Side chain by side chain: a minibinder for a DUF4865 protein

The surface this binder covered was mostly loop: a stretch near the target's N-terminus, the end of a nearby helix with the loop after it, and several charged residues around the edge. The target was a DUF4865 domain-containing protein from Pseudomonadota, and the binder was a helical miniprotein of 86 residues that faced it mainly with its second helix.

Target sequence: MLAMQYRFVLPADYDMDIIARRIADKGPLLDDFDGLILKAYLSSRRDTAHAPAAENSYAPFYLWQDSAAMFRFLSGPGFKALTQDLGWPIIQTWAVLDSWFAPDARSARYAACSLNPITPYSDLARLREPIPKTPDLLGWISGFEMVTWHQVKFTLWREATLANTGAADDRRWQVGHIAAPALARPGA

Starting binder: SDEELDRELRREMERQLREELEDVERLFGSGNFSVDELRVRAYNAVVQHKRAQGYRVSDERLWRRFRRAFRKFARDELGIEDEDLF

This is the structural model for those sequences.
């Protein structure tokens, strides 16, 4: 399994309702994409009155069964249209260590991501430590990458308060839609 | 220094704006794109570059620098005045 995320940062005066409409229109189109386990359609808004973000962003997070499924998406029309609209992104990828999703993970309203350095010569087996379950935690993905040696922990939440703990301001988002064609697949 | 970082950011923003103009002209044809489409693409490219290089500049400062650079670029390269950008 592979995790993937790209982040588009938009001007501070950008109309983020454009992104909200894109999510509403495009989100259901991947609900049956072969080889997709989950895609979280994520955005952040500077103008959110209750909990404003540091930036306007669109930053979908993906869990792929394999690299072939990821390549079919990236070589397909959806990613082409996105890059024509927003430009060419840097894409982060991780080898997935483990994942877990609650039966109601599609109800997630908030997401957070932490990127933690992996200390050279550390016990790599400890990277497999699970995230403790709580009533508001609706899912998580743990992975690592070896270019800069970082672990990713991506989390899905029912309520905003818990999603804000420990995550950087540019790694917290609202969930607009969850496409999960293979949700309830056993964890890696 | 802060002055060296500012000069580097200005040069990089000008480079990104020019590259994005070339890209939209190639993808859509000359004159077949909006100024706002160029602005959105170019700002994303500047943020991507800041992250790749590890520059320690606040999001607010980066946005203010970009807005200034974009107004200058639009005036100098596209013949568009500030009042016509809004």
């Amino acid at each position: 399994m592979l995790a993937m995320q790209y982040r588009f940062v938009l001007p501070a005066d950008y109309d983020m309702d454009i992104i909200a409409r894109r999510i509403a229109d495009k989100g259901p189109l991947l609900d049956d994409f072969d080889g997709l386990i989950l895609k979280a359609y994520l955005s952040s808004r500077r103008d959110t009155a209750h909990a404003p973000a540091a930036e306007n962003s669109y930053a979908p997070f993906y869990l792929w069964q394999d690299s072939a499924a990821m390549f079919r998406f990236l070589s397909g029309p959806g990613f082409k249209a996105l890059t024509q609209d927003l430009g060419w992104p840097i894409i982060q990828t991780w080898a997935v260590l483990d994942s877990w999703f609650a039966p109601d993970a599609r109800s997630a309203r908030y997401a957070a991501c932490s990127l933690n350095p992996i200390t050279p010569y550390s016990d790599l087996a400890r990277l497999r430590e699970p995230i403790p379950k709580t009533p508001d935690l609706l899912g998580w993905i743990s992975g690592f990458e070896m270019v800069t040696w970082h672990q990713v922990k991506f989390t899905l939440w029912r309520e905003a308060t818990l999603a804000n703990t420990g995550a950087a301001d540019d790694r917290r988002w609202q969930v607009g839609h969850i496409a999960a064609p293979a949700l309830a697949r056993p964890g890696a | 220094s802060d002055e060296e970082l500012d000069r580097e950011l200005r040069r990089e923003m000008e480079r990104q704006l020019r590259e994005e103009l070339e890209d939209v002209e190639r993808l859509f044809g000359s004159g077949n794109f909006s100024v706002d489409e160029l602005r959105v693409r170019a700002y994303n490219a500047v943020v991507q570059h800041k992250r790749a290089q590890g520059y320690r500049v606040s999001d607010e400062r980066l946005w203010r620098r970009f807005r200034r650079a974009f107004r200058k670029f639009a005036r100098d390269e596209l013949g568009i005045e500030d009042e016509d950008l809004f």

All structures and changes in binding here were computed, not measured. Each variant was built on and compared with the template, meaning the best design up to that point.

The first replacement was D59->S, in the binder's third helix, where the aspartate sat near another negative charge, the target's E55. The variant ranked far lower. It could not be placed reliably on the target, and the contacts did not explain why removing an apparent repulsion cost so much.

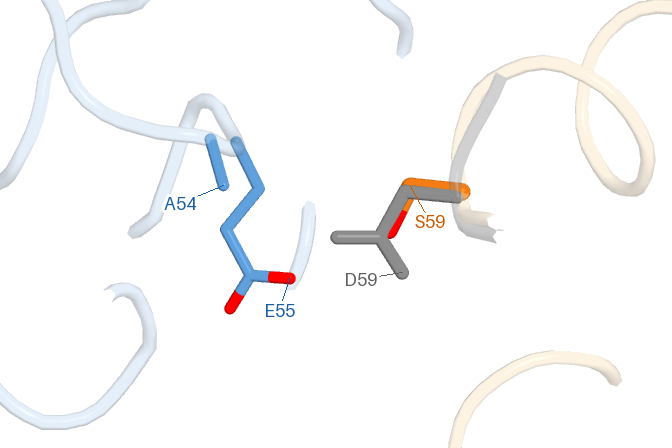
D59->S overlaid on the template's pose, with the old side chain in gray, the new one in orange, and target residues A54 and E55 in blue. Throughout, dashed lines are the polar contacts of just the one model drawn; the discussion ignores those that don't recur across predictions.

R51->A shortened a second-helix arginine that formed salt bridges with the target's E55 and D170 while lying against the like-charged R7. This variant came out behind in the prediction. Alanine made no lasting contact and the binder shifted, suggesting that a charged side chain here helped hold it in position.

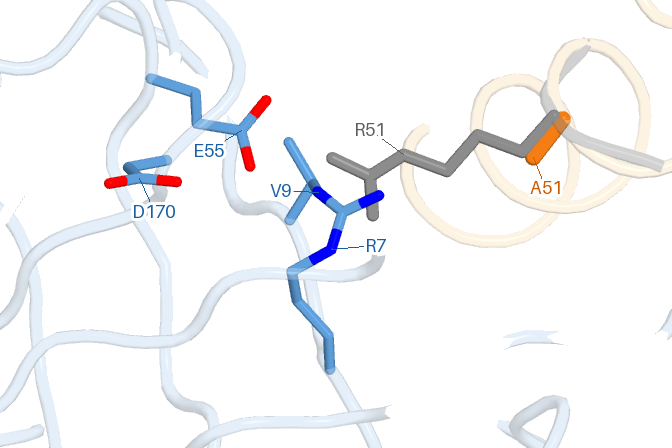
R51->A with target residues R7, V9, E55 and D170.

Y43->N and N44->I changed the middle of the second helix together. Y43 had rested on the target's V9, L10 and P11, while N44 touched F8 and hydrogen-bonded to the backbone of V9. The pair underperformed badly in silico, with no dependable binding pose. Losing either the broad aromatic ring or the hydrogen-bonding amide could have been responsible.

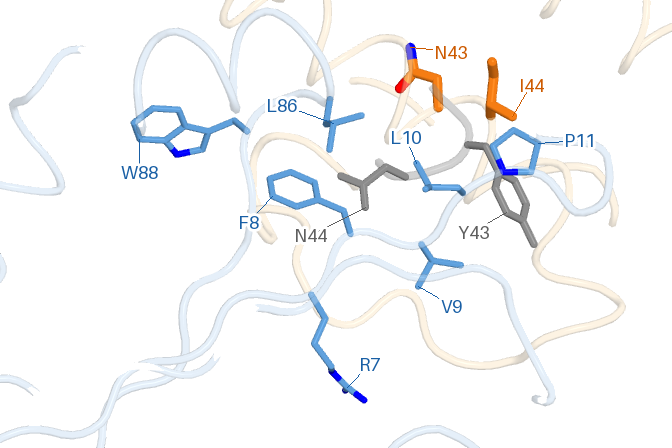
Y43->N and N44->I on the template's pose, with target residues R7 to P11, L86 and W88.

D59->R reversed the charge of the binder's aspartate near the target's E55. The result was a much poorer predicted binder whose placement was uncertain. Since serine had also fared poorly, the aspartate probably contributed something that its proximity to E55 did not reveal.

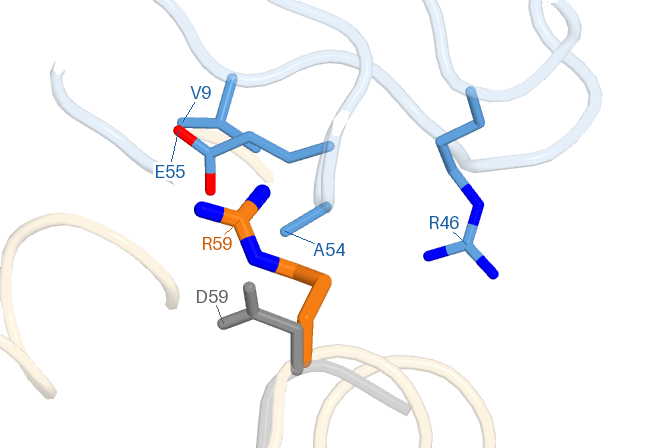
D59->R on the template's pose, with target residues V9, R46, A54 and E55.

Q48->V in the second helix came with W63->K in the third. Q48 had hydrogen-bonded to the backbone of the target's R7 and touched I90, while W63 lay across target P11, A12 and D13. The variant ranked much worse and found no convincing position. It gave up both a hydrogen bond and a large aromatic surface, and the cost of each could not be separated.

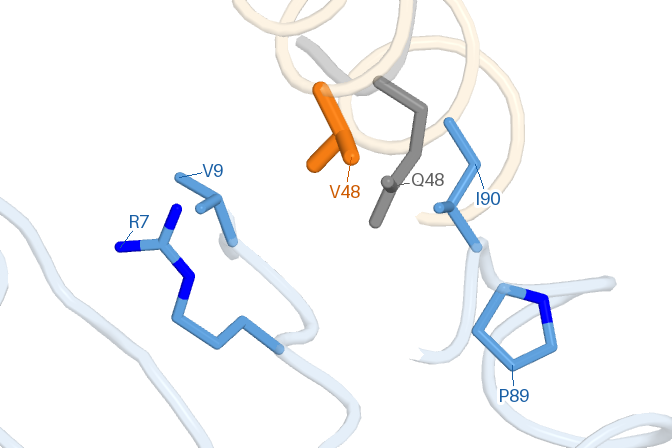
Q48->V on the template's pose, with target residues R7, V9, P89 and I90.

R51->E reversed the charge of the arginine lying against the target's R7 and paired with E55 and D170. The variant ranked far higher and became the template. Glutamate formed salt bridges with the target's R7 and R171, though it sat near the negative E55. Elsewhere, the binder's D59 gained a salt bridge to target R46 and contact with E55, and the binder's R56 came near target R171. Given alanine's loss, the benefit likely came from pairing with the two target arginines, beyond simply removing a positive charge.

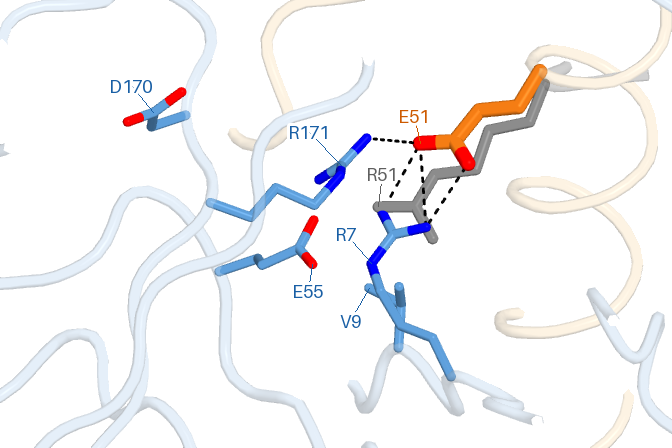
R51->E with target residues R7, V9, E55, D170 and R171.

Y43->I was paired with R56->H. The tyrosine had covered the target's V9, L10 and P11, and the arginine, in a binder loop, sat near the similarly charged target R171. This combination fell far behind in the prediction, with no trustworthy pose. Both variants lacking Y43 had now fared badly, hinting that its ring mattered, although each carried a second replacement.

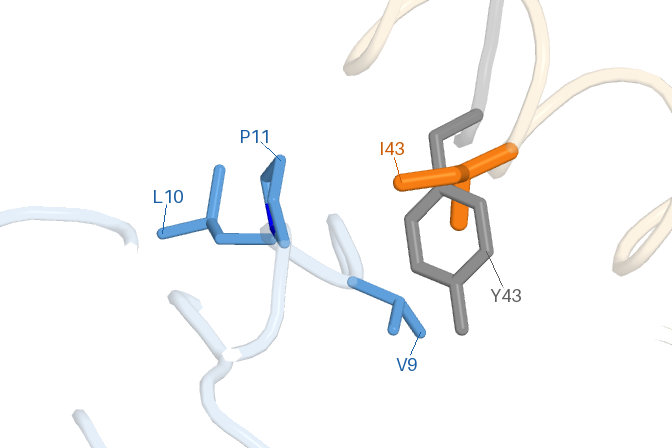
Y43->I with target residues V9, L10 and P11.

N44->Y and E51->D enlarged one second-helix residue and shortened another. N44 had met the target's F8 and the backbone of V9, while E51 bridged R7 and R171. The variant ranked far lower, and its placement was unresolved. Tyrosine may have been too bulky so close to the target's backbone, or aspartate too short to reach both arginines.

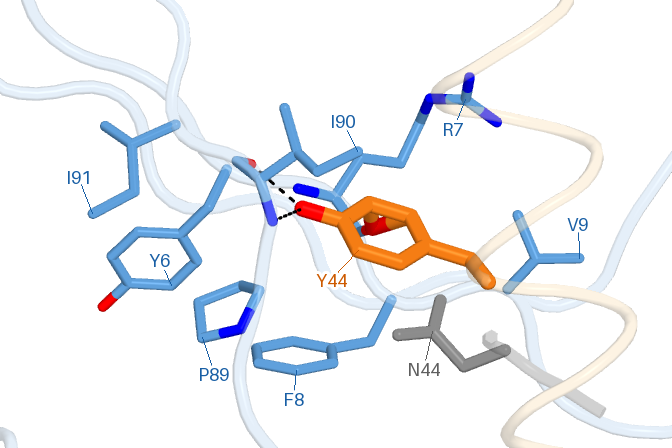
N44->Y with target residues Y6 to V9 and P89 to I91.

R56->Y took the positive charge off the binder loop residue near the target's R171. The ranking was essentially unchanged, so the template kept its arginine. Tyrosine found no steady partner, and the binder's D59 lost its contacts with target R46 and E55. Position 56 seemed to contribute little, which cast more suspicion on Y43->I in the earlier pair.

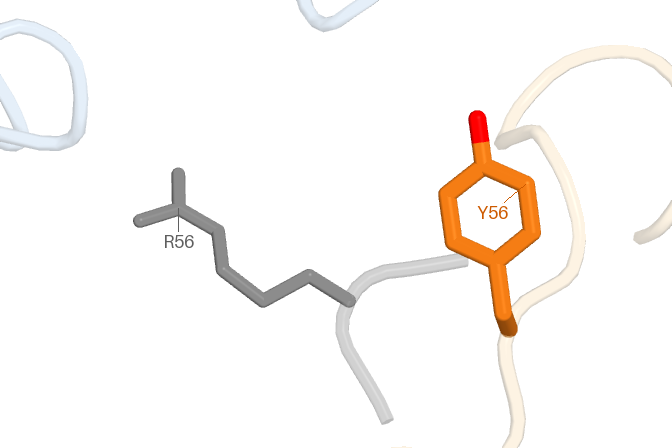
R56->Y, with the template laid onto the variant's pose and no target residue near enough to draw.

E12->A replaced a first-helix glutamate that had no consistent contact with the target. The variant outperformed the template in silico and took its place, now carrying both R51->E and E12->A. Alanine did not engage the target either. The binder's R56 no longer sat near target R171, and D59 lost its contacts with target R46 and E55, but similar changes had accompanied R56->Y without a gain. The contacts therefore left this result unexplained, though alanine's preference for helices may have helped.

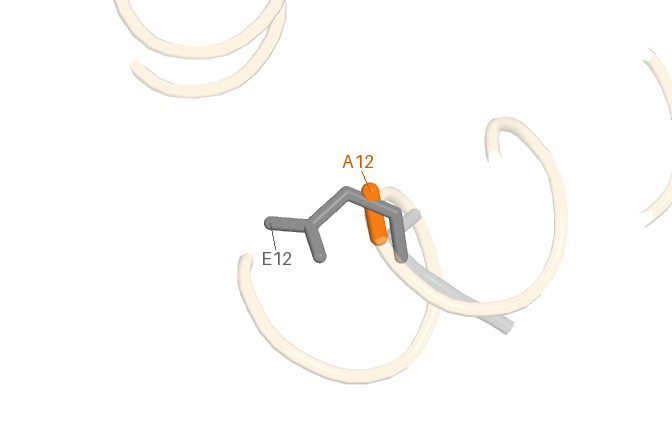
E12->A, with no target residue near enough to draw.

N44->E put a longer, charged side chain where asparagine touched the target's F8 and hydrogen-bonded to the backbone of V9. It made a far poorer predicted binder, without a reliable pose. This time position 44 had changed alone. Asparagine's side chain can donate as well as accept hydrogen bonds, and a need for that compact amide would fit the results with glutamate, isoleucine and tyrosine alike.

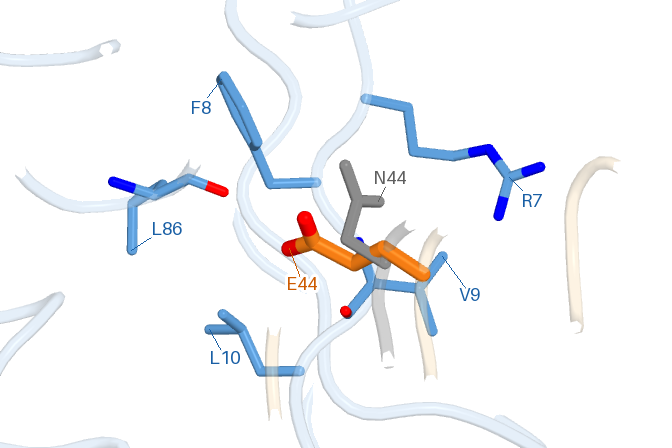
N44->E on the template's pose, with target residues R7 to L10 and L86.

R39->W, early in the second helix, replaced an arginine that leaned on the target's P11 and formed a salt bridge with D13. The variant ranked much lower. Tryptophan still touched P11 but could not pair with D13, so the lost charge interaction was the likely cause.

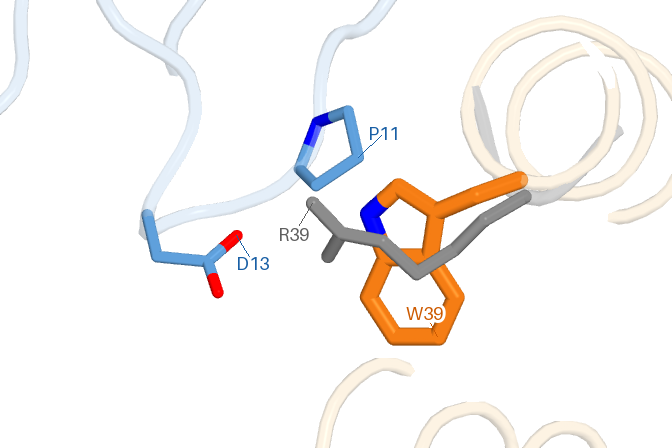
R39->W with target residues P11 and D13.

R41->N shortened a second-helix arginine that hydrogen-bonded to the backbone of the target's T83 and Q84 and lay against L86 and G87. In silico, it underperformed by a wide margin. Asparagine reached only G87, touching it and bonding to its backbone. The binder's V40 gained contact with target L86, while its E37 came near the like-charged target D85. Arginine's length and charge probably suited the end of this target helix, where backbone carbonyls tend to be exposed.

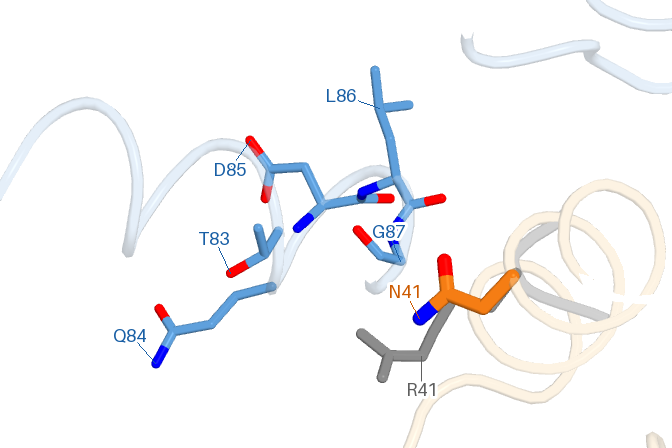
R41->N with target residues T83 to G87.

V40->F and R41->F placed two aromatic rings side by side in the second helix. V40 had nestled against the target's P11 and Y14, and R41 had held the stretch from T83 to G87. The pair came out far behind in the prediction and could not be positioned with confidence. Phenylalanine could not supply arginine's hydrogen bonds and may also have crowded the valine's space, but neither effect was isolated.

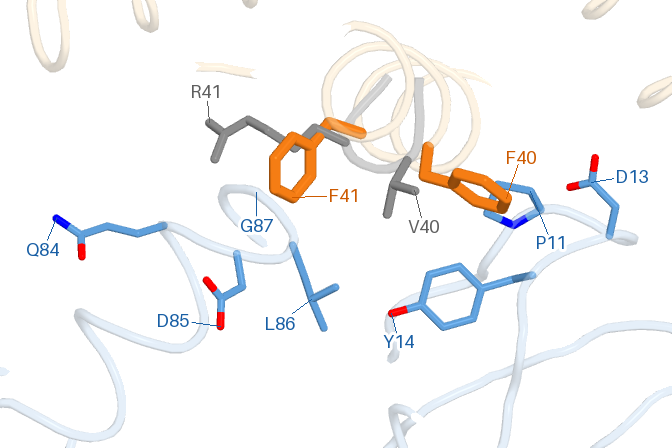
V40->F and R41->F on the template's pose, with target residues P11, D13, Y14 and Q84 to G87.

V47->H changed a second-helix valine that rested on the target's V9. This variant ranked worse. Histidine kept the contact, which suggested that a larger, more polar ring was a poorer match for that small hydrophobic side chain.

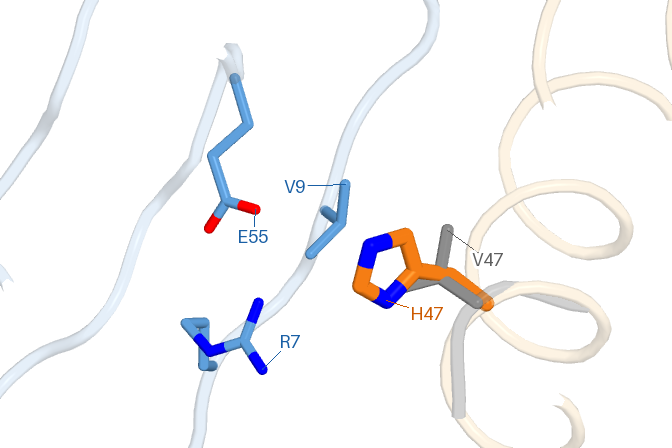
V47->H with target residues R7, V9 and E55.

E37->L and W63->Y altered the second and third helices. E37 had no regular partner on the target, while W63 covered the target's P11, A12 and D13. The variant was a better predicted binder and became the template. Leucine settled against target D85, and tyrosine kept the tryptophan's contacts while adding a hydrogen bond to D13. The binder's D59 also regained its salt bridge to target R46 and its contact with E55. The gain could have come from a neutral side chain beside the acidic D85, from the new hydrogen bond, or from both.

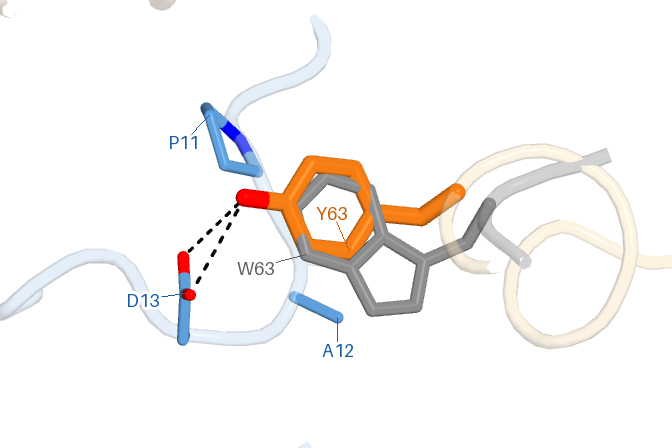
W63->Y with target residues P11, A12 and D13.

That variant was the best design overall, carrying E12->A, E37->L, R51->E and W63->Y. It ranked far higher than the start, and its interface was predicted with confidence.

Final binder: SDEELDRELRRAMERQLREELEDVERLFGSGNFSVDLLRVRAYNAVVQHKEAQGYRVSDERLYRRFRRAFRKFARDELGIEDEDLF

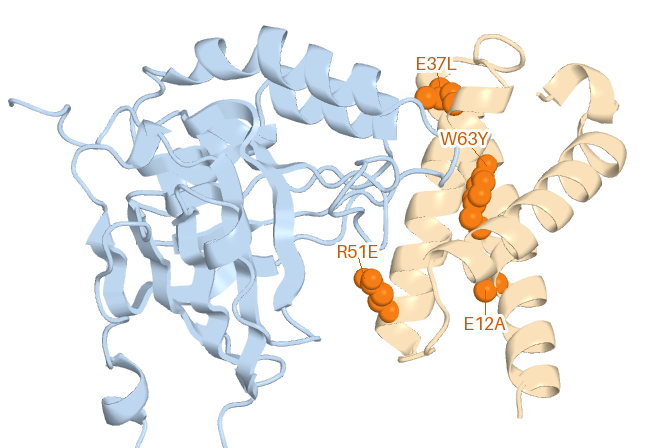
The final complex, with the target in pale blue, the binder in pale orange, and side chains that differ from the start as orange spheres.

The predictions favored a binder that fitted closely along the target's loop from R7 to Y14. That meant asparagine at binder position 44 to bond with the backbone of V9, a small hydrophobic residue at 47, and arginine at 39 to pair with D13. Evidence from paired replacements also pointed, less firmly, to aromatic rings at 43 and 63, valine at 40, and glutamine at 48, which in the final design touched the target's P89 and bonded to the backbone of I90.

Around that core, the predictions favored arginine at binder position 41 for the end of the target helix, glutamate at 51 for the target's R7 and R171, and aspartate at 59 near target R46. Alanine at 12 helped for unclear reasons, and leucine at 37 may have contributed. The changes to avoid were those that gave up hydrogen bonds to the target's backbone, traded a salt bridge for bulk, or removed the negative charge at 59.